# Fitting a minibinder to a ThiS family protein

How can a small helical protein grip a surface that offers both grease and bare backbone? The target, a ThiS family protein from Sporomusa, presents hydrophobic side chains on its strands, charged groups around them, and a glycine-rich tail. A binder must cover the nonpolar parts without stranding polar atoms.

Target sequence: MVLEVRLFATLRNYFPDKPGGVLSMEAAEGSTIDELIARLPLNPDEIKIIMVNGVQAQPGQALKSGDRVGLFPPVGGG

Starting binder, 73 residues in three helices: DPDRLTMDEYEEGLELAERAIRYAKEGKRGSRRMIRLARRILRRFEEFENRPGQSDWIRRVVSILREFLAENQ

Predicted structure:
């Protein structure tokens, strides 16, 4: 499955070559948000809010093809 | 949806809170437009501040914007 991931604020600095901090990621069907985040080259402690399709997500929530994931850092990061 | 903050609202709140912090560090006063924006965002975020399961992230945005308004009107 293919997912869109958008990084907000200082998290965009991990992917300076991605316009707007937007990536496409491939994952096995039924992959979870935690598994997706573990593949990113960033410190998971820098992610505070996780959104899926405009709704705050639960830890371990399974993803489906075409999901839009938003990742937000702690407030005051930059 | 009136029962949850949208991704755009999260982004707007984060951006303004970070700007408020930066202004305070630089000794800048907020503009009239910044003050109006802060009041609008604060009113919206306060609706979620004490809801069960809300993270401290929303409370931190609220705290920062309240402090900004107290210092700038």
């Amino acid at each position: 499955m293919v997912l869109e991931v958008r990084l907000f604020a200082t998290l965009r600095n991990y992917f300076p070559d991605k316009p707007g901090g937007v990536l496409s990621m491939e994952a096995a069907e039924g992959s979870t948000i935690d598994e997706l985040i573990a593949r990113l080259p960033l410190n998971p402690d820098e992610i505070k809010i996780i959104m899926v399709n405009g709704v705050q997500a639960q830890p371990g929530q399974a993803l489906k093809s075409g999901d839009r994931v938003g990742l937000f850092p702690p407030v005051g990061g930059g | 949806d009136p029962d949850r903050l949208t991704m755009d609202e999260y982004e707007e709140g984060l951006e303004l809170a970070e700007r408020a912090i930066r202004y305070a560090k630089e000794g800048k006063r907020g503009s009239r437009r910044m003050i109006r924006l802060a009041r609008r965002i604060l009113r919206r975020f306060e609706e979620f501040e004490n809801r069960p399961g809300q993270s401290d992230w929303i409370r931190r945005v609220v705290s920062i914007l309240r402090e900004f308004l107290a210092e700038n009107q």

All structures and binding changes here come from computation, not measurement. Each candidate is made from, and compared with, the template: the best design so far.

## 1. M7E

Problem: Binder Met7, in helix 1, rests against target Phe8, Met51, Gly70 and Phe72. Does M7E send predicted binding up, down or leave it flat?

Solution: Up, and M7E enters the template. Glu7 keeps these neighbours except Gly70, and adds target Gly54. Its carbon stem probably replaces much of methionine's packing while its charged tip suits the patch's polar rim.

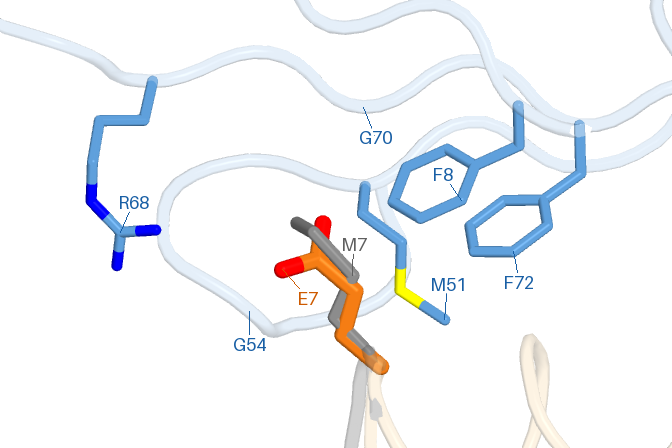
M7E beside target Phe8, Met51, Gly54, Arg68 and Phe72, with the old side chain gray, the new one orange and target residues blue. Throughout, dashed lines are the polar contacts of just the one model drawn; only those that persist from model to model count as bonds in the text.

## 2. R60I

Problem: Binder Arg60, in helix 3, leans on target Val75. In which direction does R60I push predicted binding?

Solution: Sharply downward; the template stands. No reliable bound arrangement emerges. Short, branched isoleucine may lack the reach needed beside the tail.

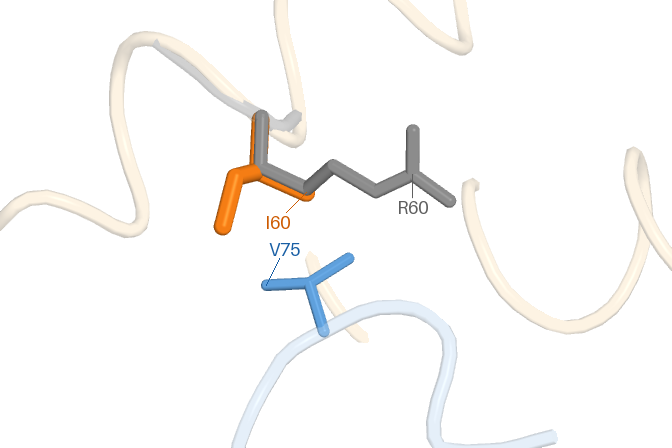
R60I, laid onto the earlier design's pose, near target Val75.

## 3. E9D

Problem: Binder Glu9, in helix 1, has no lasting contact with the target. Is E9D predicted to be the better binder?

Solution: Yes, and it becomes the template. Asp9 also stays clear of the target, so contacts do not explain the gain.

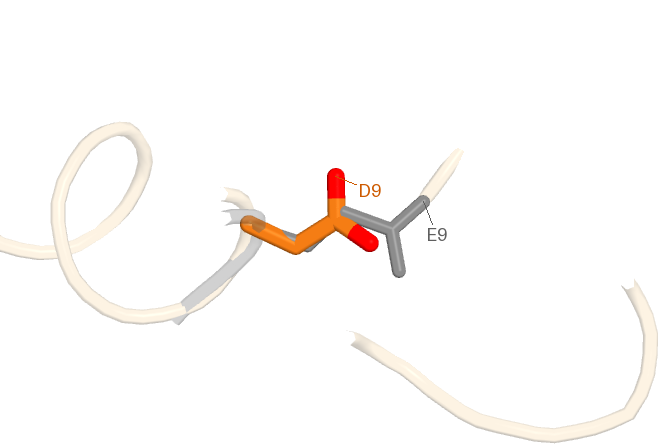
E9D, with no target residue close enough to draw.

## 4. A17L

Problem: Binder Ala17, in helix 1, grazes target Val75. Up, down or flat: what is predicted for A17L?

Solution: Far down, so Ala17 stays. The complex cannot be modelled with confidence. Leucine may crowd the tail or the binder's own helices.

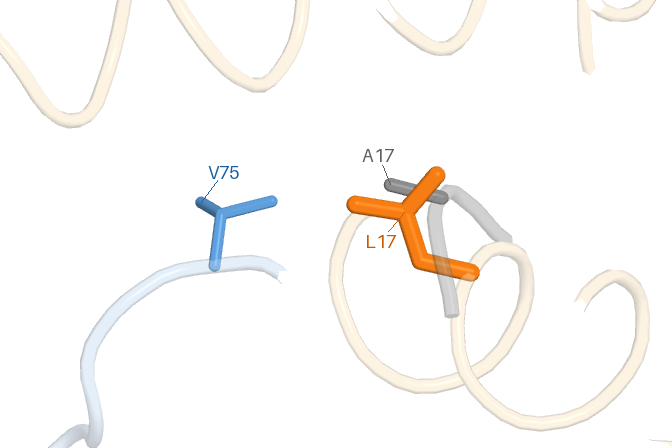
A17L near target Val75.

## 5. A17L and E18Q

Problem: Beside binder Ala17 and its light touch on target Val75, Glu18 hydrogen-bonds to the backbone of target Gly76. Which way do A17L and E18Q move predicted binding?

Solution: Steeply downward; neither is kept. Again the binder finds no convincing placement. A17L does this alone, so the pair says little about Gln18.

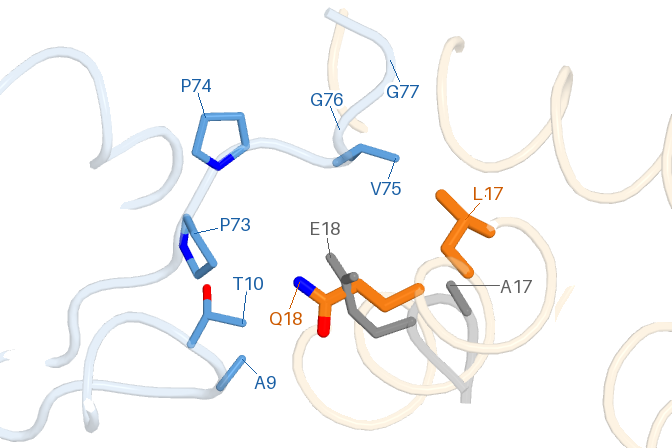
A17L and E18Q near target Ala9, Thr10 and Pro73 through Gly77.

## 6. I35V and S55R

Problem: Binder Ile35, in helix 2, lies off the interface, and Ser55, in helix 3, brushes target Ile49. Do I35V and S55R make a better predicted binder?

Solution: No, a comparable one, and the template stands. Neither new residue holds the target. Binder Gln54 settles against target Ile49 and Gln56, but binder Tyr10 loses its hydrogen bond to Gln56, and binder Trp57 leaves target Phe72. These shifts may cancel.

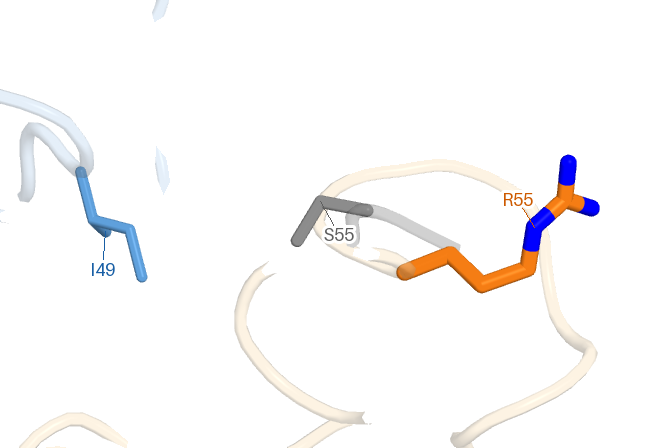
S55R near target Ile49.

## 7. E7A

Problem: In the template, binder Glu7 lies against target Phe8 and Phe72. Does predicted binding go up, down or stay flat with E7A?

Solution: Down by a wide margin, so Glu7 remains. Ala7 only skims target Met51 and Phe72, and binder Trp57 also loses Phe72. Methionine and glutamate both reach this patch, suggesting that length matters.

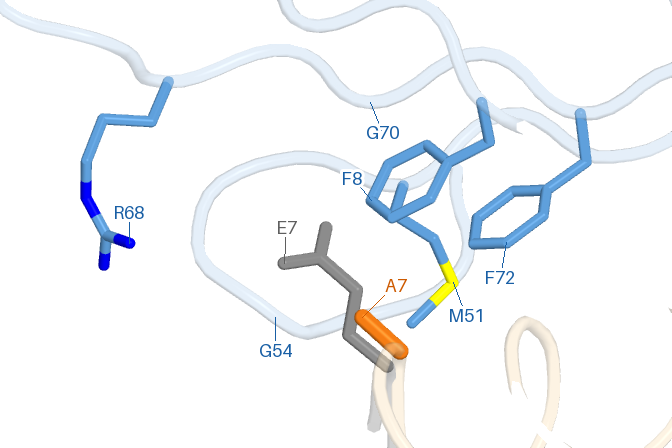
E7A facing target Phe8, Met51 and Phe72.

## 8. E18L and R60M

Problem: Binder Glu18 bonds to the backbone of target Gly76, while binder Arg60 contacts target Val75. Where do E18L and R60M push predicted binding?

Solution: Downward; both are dropped. Met60 still reaches Val75, but Leu18 cannot make the hydrogen bond and scarcely meets target Ala9. The missing bond is a plausible cause, though losing arginine may also matter.

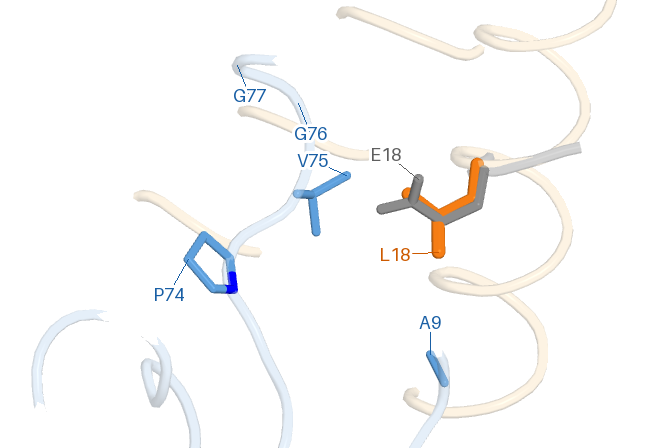
E18L near target Ala9, Val75 and Gly76.

## 9. G53Q and Q54N

Problem: Binder Gly53 and Gln54, in the loop before helix 3, make no steady contacts with the target. Is the candidate with G53Q and Q54N predicted to bind better?

Solution: Yes, and both join the template. Gln53 and Asn54 each hydrogen-bond to target Gln56; Gln53 also rests against it, and Asn54 against target Ile49. Amides both donate and accept hydrogen bonds, which suits a glutamine partner. Together they apparently outweigh binder Tyr10's lost bond to Gln56 and binder Trp57's lost contact with target Phe72.

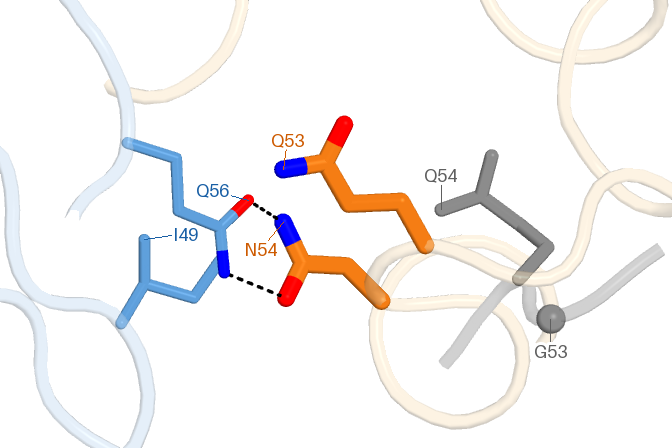
G53Q and Q54N beside target Ile49 and Gln56, with the old binder laid onto the new pose.

## 10. Q53R and V61I

Problem: Binder Gln53 bonds to and lies against target Gln56, and binder Val61, in helix 3, touches target Val75. With Q53R and V61I, is predicted binding up, down or flat?

Solution: Down, leaving the template unchanged. Ile61 keeps Val75, but Arg53 hardly reaches Gln56. Breaking the amide pairing probably hurts, although isoleucine's extra bulk is not tested separately.

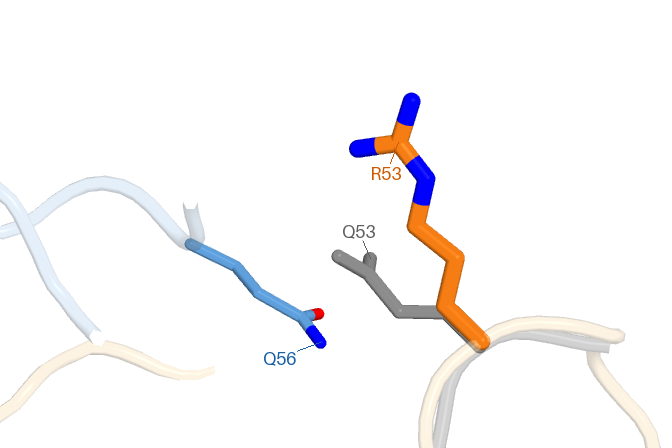
Q53R near target Gln56.

## 11. L14F

Problem: Binder Leu14, in helix 1, nestles among target Ala9, Pro73 and Val75. In which direction does L14F shift predicted binding?

Solution: Strongly downward; Leu14 stays. Phe14 adds target Pro74, binder Glu11 gains a salt bridge to target Arg12, and binder Glu18 bonds to target Gly76. Yet binder Gln53 loses target Gln56 entirely. The large ring may nudge the whole binder out of position.

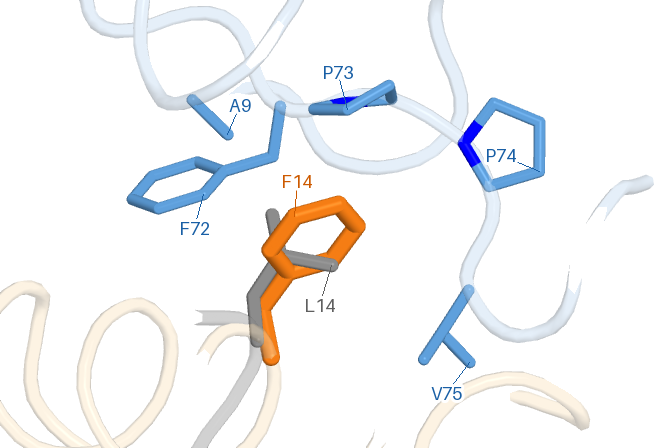
L14F among target Ala9, Pro73, Pro74 and Val75.

## 12. E11G, E12A and K25R

Problem: Binder Glu11 forms a salt bridge with target Arg6 and touches target Phe8. Binder Glu12 and Lys25, also in helix 1, lack steady contacts. Do E11G, E12A and K25R improve predicted binding?

Solution: Yes, and all three are carried forward. Gly11 gives up the salt bridge and only grazes target Phe8 and Phe72, while Ala12 and Arg25 stay off the target. The contacts do not explain the gain, and no single mutation can claim it.

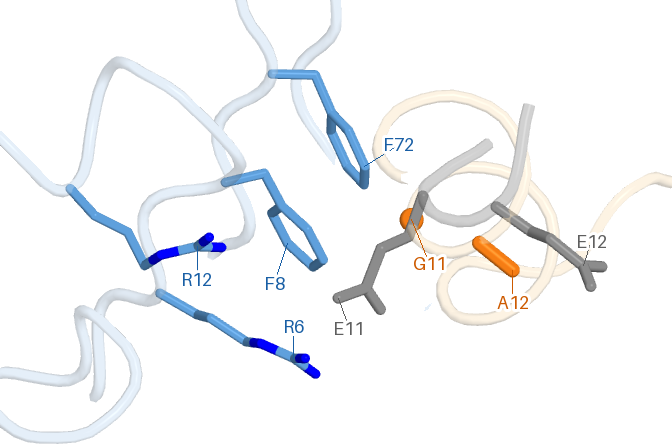
E11G and E12A near target Arg6, Phe8, Arg12 and Phe72.

## 13. L14Q and Q53D

Problem: Binder Leu14 fits against target Ala9, Pro73 and Val75, and binder Gln53 pairs with target Gln56. Up, down or flat: how should L14Q and Q53D affect predicted binding?

Solution: Down; neither is retained. Gln14 hydrogen-bonds to the backbone of target Pro73 and Pro74 but releases Val75, and Asp53 loses Gln56. Either loss could outweigh the new bonds.

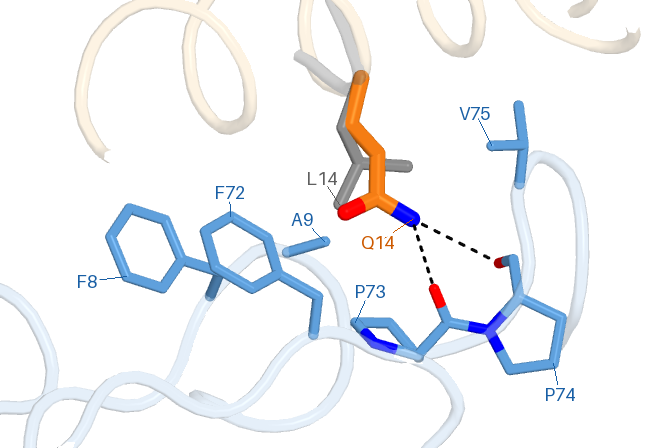
L14Q near target Ala9, Pro73, Pro74 and Val75.

## 14. E18H, Q53Y and W57F

Problem: Binder Glu18 bonds to target Gly76, and binder Gln53 to target Gln56. Binder Trp57, in helix 3, covers target Lys48, Ile49 and Val75 and bonds to the backbone of Pro73. Which way do E18H, Q53Y and W57F push predicted binding?

Solution: Downward, so the template holds. His18 preserves the Gly76 bond, but Tyr53 only brushes Gln56. Phe57, lacking tryptophan's ring NH, loses the Pro73 bond as well as Lys48. Elsewhere, binder Asp8 gains a salt bridge to target Arg6, and binder Arg4 loses a bond to target Gly54. The lost hydrogen bonds may share responsibility.

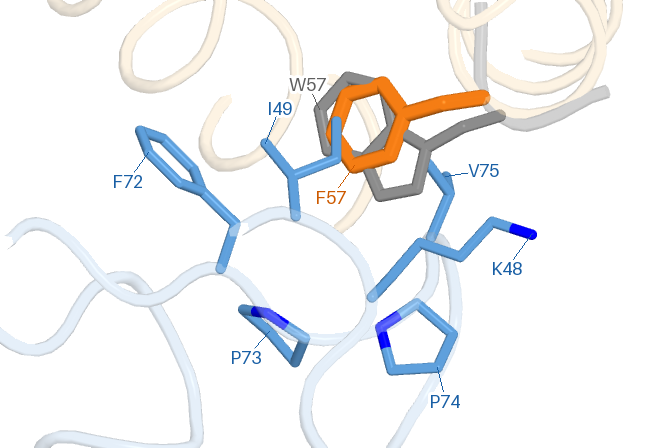
W57F near target Lys48, Ile49, Pro73 and Val75.

## 15. L14V

Problem: Binder Leu14 contacts target Ala9, Pro73 and Val75. Is L14V the better predicted binder?

Solution: No, it is about level, and Leu14 remains. Val14 keeps Ala9 and Val75 but not Pro73. Binder Glu7 gains a salt bridge to target Arg68, while binder Glu15 and Glu18 meet target Ala9 and Thr10, respectively, perhaps compensating. A smaller aliphatic group seems easier to accommodate here than a ring.

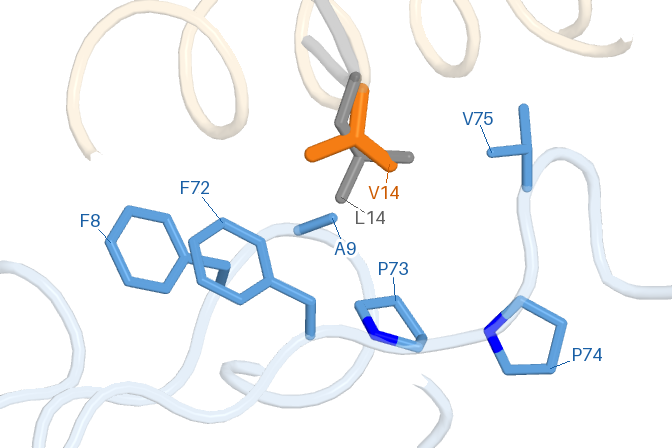
L14V near target Ala9, Pro73 and Val75.

## 16. D1S and S55R

Problem: Neither binder Asp1, at the N-terminus, nor Ser55 steadily touches the target in this template. Do D1S and S55R leave predicted binding up, down or flat?

Solution: Up, and both are kept. Neither new residue engages the target, so the contacts offer no explanation. S55R earlier accompanied a flat result, but with a different partner and template, so the credit cannot be divided.

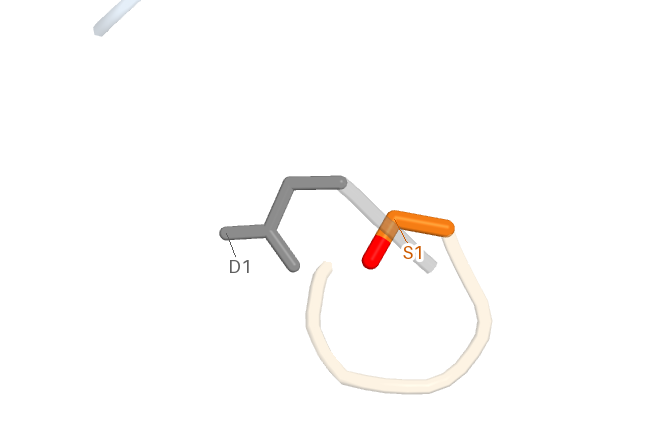
D1S, with no target residue close enough to draw.

## What this target wants

Candidate 16 is the best overall, predicted to bind far better than the start, with a confidently modelled interface. It carries D1S, M7E, E9D, E11G, E12A, K25R, G53Q, Q54N and S55R.

Final binder: SPDRLTEDDYGAGLELAERAIRYAREGKRGSRRMIRLARRILRRFEEFENRPQNRDWIRRVVSILREFLAENQ

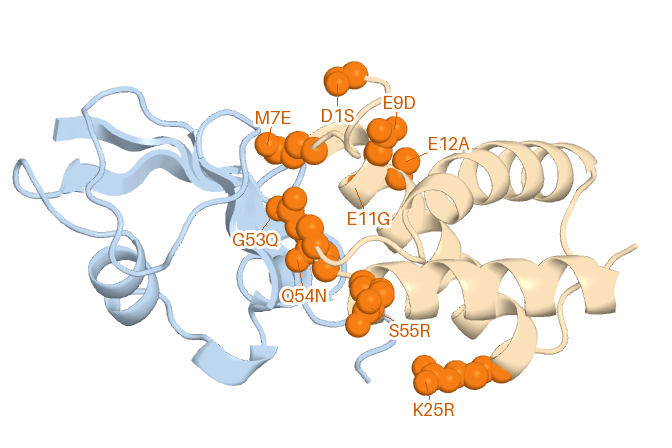
The final complex, with the target pale blue, the binder pale orange and side chains that differ from the start as orange spheres.

On the strands, the predictions favor a long side chain at binder position 7. Glutamate covers target Phe8, Met51 and Phe72 and, in the final model, bonds to the Gly54 backbone and pairs with Arg68. Binder Tyr10 adds aromatic cover over target Ile49, Met51 and Phe72. Nearby, amides at binder positions 53 and 54 suit target Gln56.

Around the tail, they favor enclosing target Val75 with a modest aliphatic residue at binder position 14, together with Trp57, Arg60 and Val61, while position 17 stays small. Polar groups meet exposed backbone: binder Trp57 at target Pro73, binder Glu18 at target Gly76, and binder Glu15 at target Ala9, with a further salt bridge to target Arg12.

The clearest predicted penalties come from alanine at binder position 7, phenylalanine at 14, leucine at 17 and isoleucine at 60. Replacing Gln53 or Trp57, or putting leucine at 18, also looks unfavorable, though these mutations appear only in combinations.